User: The target is a YlbF family regulator from Nitriliruptor sp., and the binder is an antibody Fv.

Target: MAATTLETSADHLALQLAYEPAVIELREARAALDSDTEARSLVERYQQTHLELATKQRAGDVLTDEQISVFQGLQASIQSHPTIRRLVEAEQDATAMLTAVAAEIDEHAGIDFTRLAARGGC

Starting design: VH: EVQLQQPGPVLVKPGPSVKISCKASGFTFTRSLMHWVKQSHGKSLEWIGLVNPSNGKTYYNQQFKGKATLTVDTSSSTAYMDLNSLTSEDSAVYYCTRSDWISMLLDVWGTGTTVTVSS VL: QIVLTQSPALMAASPGEKVTITCSVSSSGYLGMLHWYQQKSETSPKPWIYGTSNLESGVPVRFSGSGSGTSYSLTISSMEAEDAATYYCQQNYGYLLTFGGGTKLEIK

Here is the predicted structure of the unmutated complex.
Amino acid sequence: MAATTLETSADHLALQLAYEPAVIELREARAALDSDTEARSLVERYQQTHLELATKQRAGDVLTDEQISVFQGLQASIQSHPTIRRLVEAEQDATAMLTAVAAEIDEHAGIDFTRLAARGGC
Amino acid sequence: EVQLQQPGPVLVKPGPSVKISCKASGFTFTRSLMHWVKQSHGKSLEWIGLVNPSNGKTYYNQQFKGKATLTVDTSSSTAYMDLNSLTSEDSAVYYCTRSDWISMLLDVWGTGTTVTVSS
Amino acid sequence: QIVLTQSPALMAASPGEKVTITCSVSSSGYLGMLHWYQQKSETSPKPWIYGTSNLESGVPVRFSGSGSGTSYSLTISSMEAEDAATYYCQQNYGYLLTFGGGTKLEIK
């Protein structure tokens, strides 16, 4: 294919990315979490408990073995939840692919594409 | 004063093992987690693993399983890391550091032990 | 294993310049906290920012941290010579920790 304008090349990349299995799975995993009320509630409880206990510990409080055990149970529940695991794995796969793409751009263009193009979280 | 004391530089040949100590003082040893971190010259930090002094349980970075063994001696408030089968790739500064149980912030660091594996 | 990708790996800034360093997490931050460390030549790393945005004692207020999910940043509102150092992000996934590759910040 003959060389095209920069905008046309970017459109081709975007189309390829939209059809990549990793990108499709990421979208589906996000949608699954959005519709899983139990998973979202678990994430919220974990985040709230994590912040509360970390704040107490940084303030000098000695946490009890029971408080630590409760937190560990929430952490284990998060790590084993099917909907949450699906999203974590999908994010890891998509990140690995996108990182490889960005590295190819950086190498061939001689720029720090990731930094120059960075946007806040998704 | 909260401190983690490590030995000075160590020069070793490839093949054998080396054991690095980390003496804790100024805090309750059994209520913290003890971690080890590798830093090759001019390179990034690599987390090796941790040990819980209260029960000896360990968690390892998968890349260091089989390479590093973490232990503690609660009677002397000392953590140990044993590196086996030394190669030149093991040449680095090794830090011990501690964290709490929840945030996992590495808030106190030893001064580091430089291990040089000469060919 | 959770991967932290810092960007840029190396940068320089003039005094007074705003500096932003990023840390991307390969999976969301649902499972742990994100921390920043400062390391100067020949010294041990020092905790700098904990829990995304909380400055450690003694850290100048020109430093700030922000982020959520998979995207985090450390910002220096106005670069000073003493800020030249390497900065590392670190997260935990349960009892497993990882560091970012580091960002070496130099003064112009």

How does it sit?

Advisor: It lies across a helical surface. All structures and binding verdicts here are computed, not measured. Numbering is sequential along each chain, with HC for heavy and LC for light.

In CDR-H3, HC Ile102 nestles among target Leu53, Ala54, Leu63 and Phe71, its backbone hydrogen-bonding to His50, while HC Trp101 rests on target Ile68. In CDR-L1, LC Tyr30 meets target Leu33, Val43 and Leu87, and LC Ser27 and Ser28 hydrogen-bond to target Glu91. LC Glu56 forms a salt bridge with target Arg58.

User: What does HC Ile102Ser + LC Leu31Phe + LC Gly32Ile do?

Advisor: It is strongly disfavored by the calculation, which finds no reliable pose. Serine is too small and polar to fill the hydrophobic patch around HC Ile102, and LC Ile32 adds bulk where glycine skims target Tyr46 and His50. Either could be responsible, and LC Phe31 cannot be judged separately.

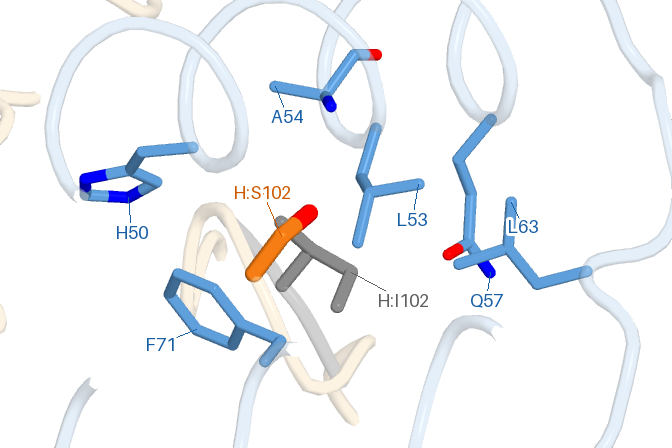
HC Ile102Ser near target His50, Leu53, Ala54, Leu63 and Phe71, with the old side chain gray, the new one orange and target residues blue. Here and below, any dashes link polar atoms that lie close in one sampled model; the text counts only contacts that most of the models share.

User: And HC Ile102Ser + LC Tyr30Phe + LC Tyr50Phe?

Advisor: This is expected to be a much weaker binder than the start, again without a settled pose. The LC replacements remove hydroxyls but keep the rings that meet target Leu33, Val43 and Leu87, and Arg58, respectively. The recurring HC Ser102 is the likelier cause, though it is never tested alone.

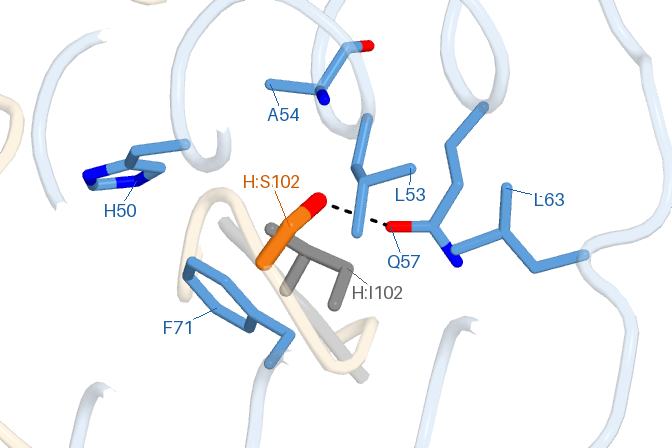
HC Ile102Ser with target Leu53, Ala54, Leu63 and Phe71.

User: What about LC Ser27Asp + LC Ser28Asn + LC Gly94Asp?

Advisor: It is predicted to weaken binding greatly, and its placement is uncertain. Both serines hydrogen-bond to target Glu91, which may repel an aspartate at LC 27. LC Asp94 also adds charge and bulk beside target Gln75 and Gln79.

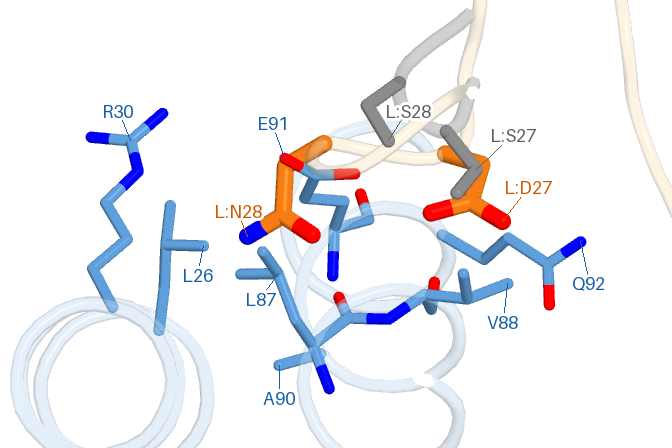
LC Ser27Asp and Ser28Asn laid onto the earlier pose, near target Glu91 and Gln92.

User: How does HC Leu33Tyr + LC Leu96His fare?

Advisor: The pair is expected to help and becomes the current lead. Neither leucine contacts the target consistently. HC Tyr33, in CDR-H1, just reaches target Gln72, while LC His96 makes no lasting contact. The longer, polar-tipped tyrosine may suit that glutamine, but so faint a contact hardly explains the gain.

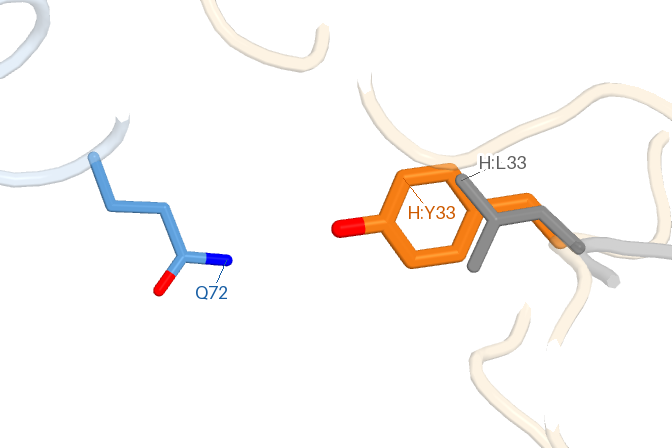
HC Leu33Tyr beside target Gln72.

User: From there, HC Tyr33Gln + LC Ser28His + LC Glu56Phe?

Advisor: That is a far poorer predicted binder, with no dependable pose. LC Phe56 cannot form the salt bridge to target Arg58, LC His28 may disturb the backbone hydrogen bond to target Glu91, and HC 33 loses its ring near target Gln72. The effects cannot be separated.

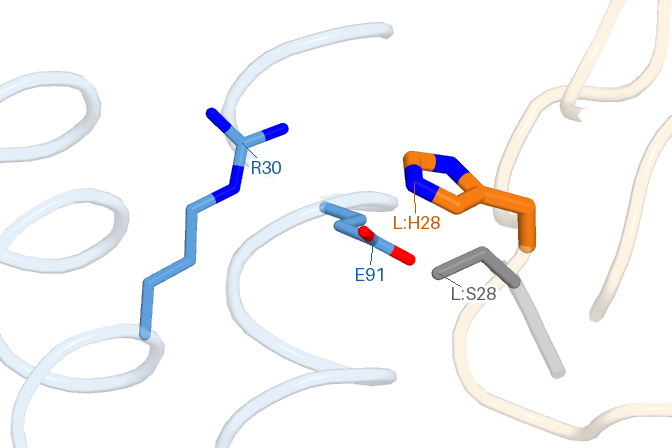
LC Ser28His near target Arg30 and Glu91.

User: And LC Gly29Ile + LC Gly94Asn?

Advisor: The calculation strongly disfavors it and yields no trustworthy pose. LC Gly29 brushes target Gln47, and LC Gly94 brushes target Gln75 and Gln79. Glycine permits tight turns and close approaches, so side chains here may crowd the target or reshape the loops.

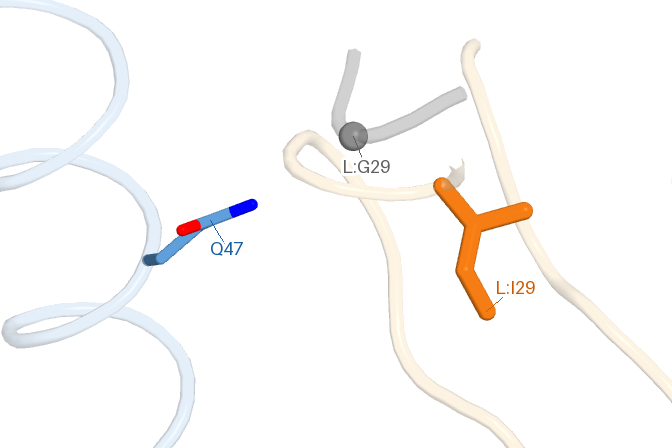
LC Gly29Ile beside target Gln47.

User: What happens with LC Leu31Phe + LC Gly32Pro + LC Tyr95Leu?

Advisor: It is predicted to strengthen binding and takes over as the current lead. In CDR-L3, LC Tyr95 only grazes target Gln72 and Gln75 in the preceding design, whereas leucine lies against Gln75 and hydrogen-bonds to Gln79 through its backbone. LC Phe31 gains a light touch on target Gln47, and LC Val3 now meets target Gln92. LC Pro32 stays near target Tyr46 and His50, perhaps stiffening its loop. The credit belongs to the combination.

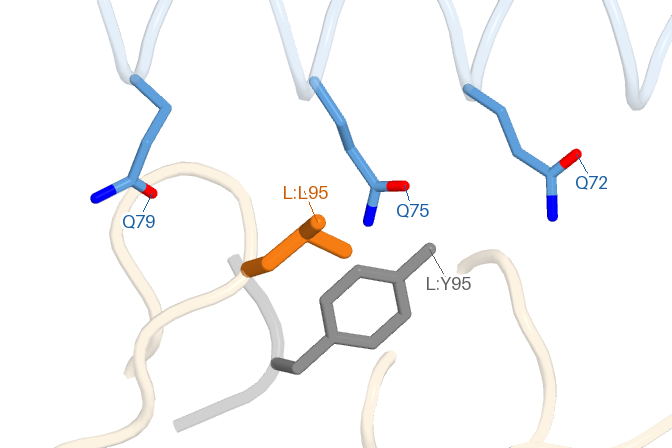
LC Tyr95Leu with target Gln72, Gln75 and Gln79.

User: What about LC Phe31Ile alone?

Advisor: It is expected to hurt. Both side chains only skim target Gln47, but the backbone hydrogen bond from LC Gly29 to Gln47 disappears, and a new contact between LC Ile2 and target Val88 apparently does not compensate. Phenylalanine may hold CDR-L1 in a more suitable shape.

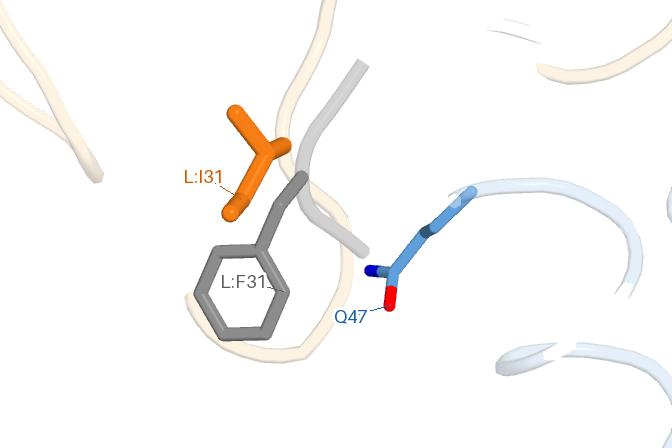
LC Phe31Ile beside target Gln47.

User: And LC Pro32Gly + LC Met33Tyr?

Advisor: This variant is expected to be a much weaker binder. LC Gly32 still grazes target Tyr46 but loses His50. LC Tyr33 trades methionine's contact with target Ala54 for His50 and Leu51, and LC Val3 leaves target Gln92. A looser loop, a bulky ring replacing an adaptable chain, or both could spoil the fit.

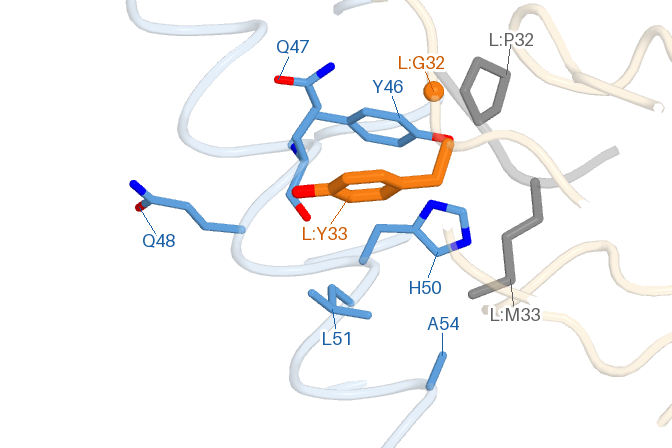
LC Pro32Gly and Met33Tyr near target Tyr46, His50, Leu51 and Ala54.

User: How about HC Trp101Tyr?

Advisor: It is favored by the calculation and is now the current lead. Tryptophan rests against target Ile68 and Gln72, while tyrosine keeps only Ile68. The contacts alone do not explain the gain, though a smaller ring might leave room for HC Tyr33, which hydrogen-bonds to target Gln72 in this design.

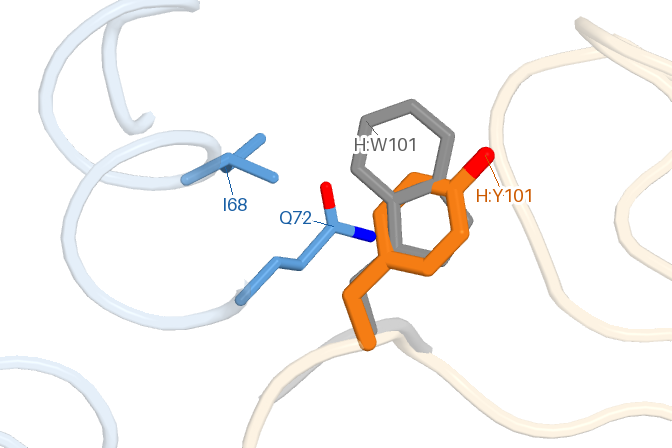
HC Trp101Tyr with target Ile68 and Gln72.

User: What does LC Tyr30Asn do?

Advisor: It gives a poorer predicted binder. The backbone hydrogen bond to target Gln47 survives, but asparagine loses the ring's contacts with target Leu33 and Leu87, suggesting that this patch needs a large nonpolar surface. Elsewhere, LC Gly94 loses its hydrogen bond to target Gln75, HC Tyr33 gains one, and LC Phe31 settles against target Tyr46.

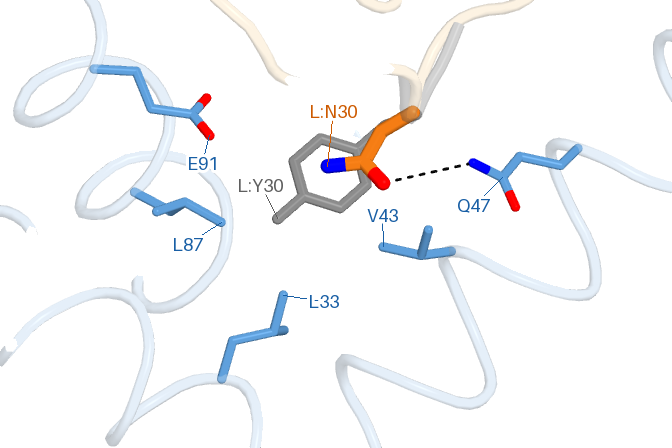
LC Tyr30Asn with target Leu33, Val43, Gln47 and Leu87.

User: And HC Tyr33Val + LC Tyr93Phe?

Advisor: It is expected to hurt badly, and no credible pose emerges. Both replacements remove hydrogen-bonding hydroxyls: HC Tyr33 bonds to target Gln72, and LC Tyr93 to the backbone of target Ile78 and Gln79. Phenylalanine could still lie against Gln79 and Val88, so the polar losses are plausible causes.

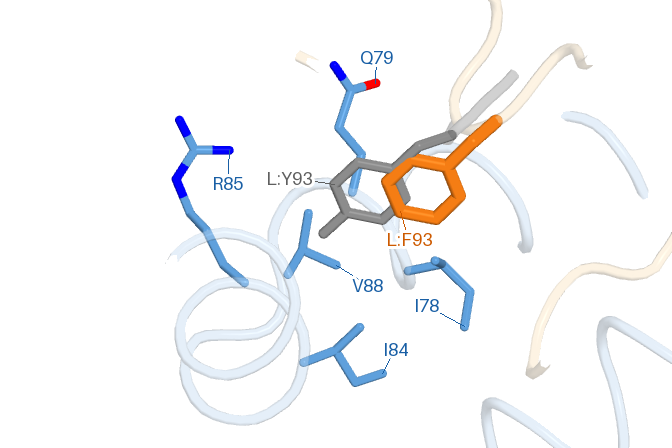
LC Tyr93Phe with target Ile78, Gln79 and Val88.

User: What about HC Tyr33Asp + HC Tyr59Arg + LC Ser28Asp?

Advisor: Binding is predicted to weaken sharply, with the pose unresolved. Charged residues replace HC Tyr33 at target Gln72 and HC Tyr59, which both lies against and hydrogen-bonds to target Gln79. LC Asp28 also puts a negative charge near target Glu91. Any of these could contribute.

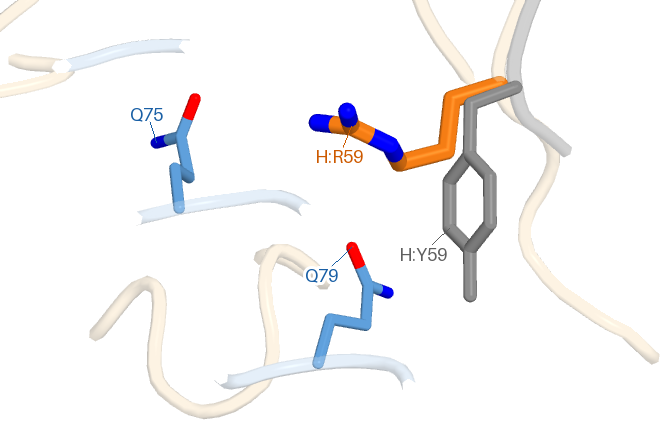
HC Tyr59Arg laid onto the earlier pose, near target Gln75 and Gln79.

User: And LC Glu56Asp?

Advisor: It is disfavored by the calculation. Aspartate keeps the charge but is one carbon shorter, and the salt bridge to target Arg58 is lost, even as LC Phe31 gains contact with target Tyr46. Reach appears to matter here.

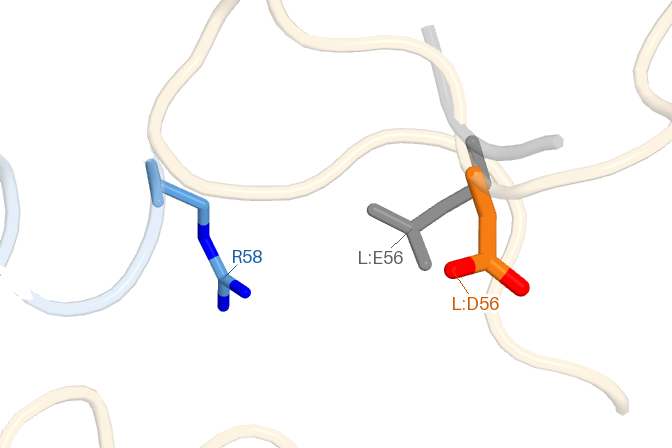
LC Glu56Asp beside target Arg58.

User: Which design comes out best, and what does this target want?

Advisor: The best carries HC Leu33Tyr + HC Trp101Tyr + LC Leu31Phe + LC Gly32Pro + LC Tyr95Leu + LC Leu96His. It is a far better predicted binder than the start, with a moderately confident interface.

Final design: VH: EVQLQQPGPVLVKPGPSVKISCKASGFTFTRSYMHWVKQSHGKSLEWIGLVNPSNGKTYYNQQFKGKATLTVDTSSSTAYMDLNSLTSEDSAVYYCTRSDYISMLLDVWGTGTTVTVSS VL: QIVLTQSPALMAASPGEKVTITCSVSSSGYFPMLHWYQQKSETSPKPWIYGTSNLESGVPVRFSGSGSGTSYSLTISSMEAEDAATYYCQQNYGLHLTFGGGTKLEIK

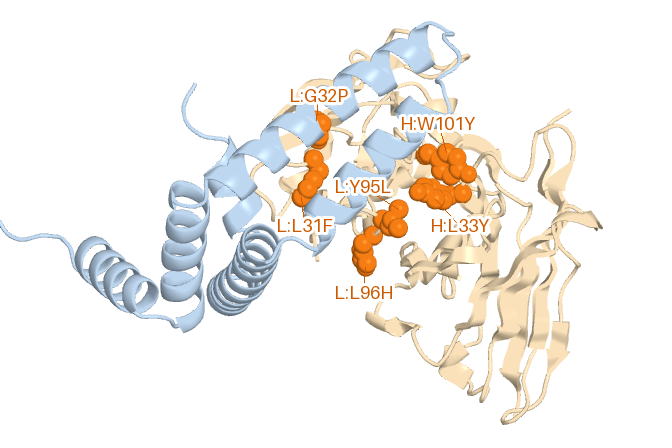
The whole final complex, with the target pale blue, the binder pale orange and side chains that differ from the start as orange spheres.

The clearest preferences in the predictions come from single replacements: tyrosine over tryptophan at HC 101 against target Ile68, a ring at LC 30 against target Leu33 and Leu87, glutamate at LC 56 to reach target Arg58, and phenylalanine at LC 31, which ends up against target Ile78 and Val88.

Combined replacements give less certain support to hydrophobic HC Ile102 in the patch around target Leu53, Leu63 and Phe71, and to LC Pro32 and Met33 at target His50. Along target Gln72, Gln75 and Gln79, the predictions favor hydrogen-bonding tyrosines at HC 33, HC 59 and LC 93, together with LC Leu95. They argue against acidic residues near target Glu91, side chains in place of LC Gly29 and Gly94, and small polar residues on the hydrophobic patches.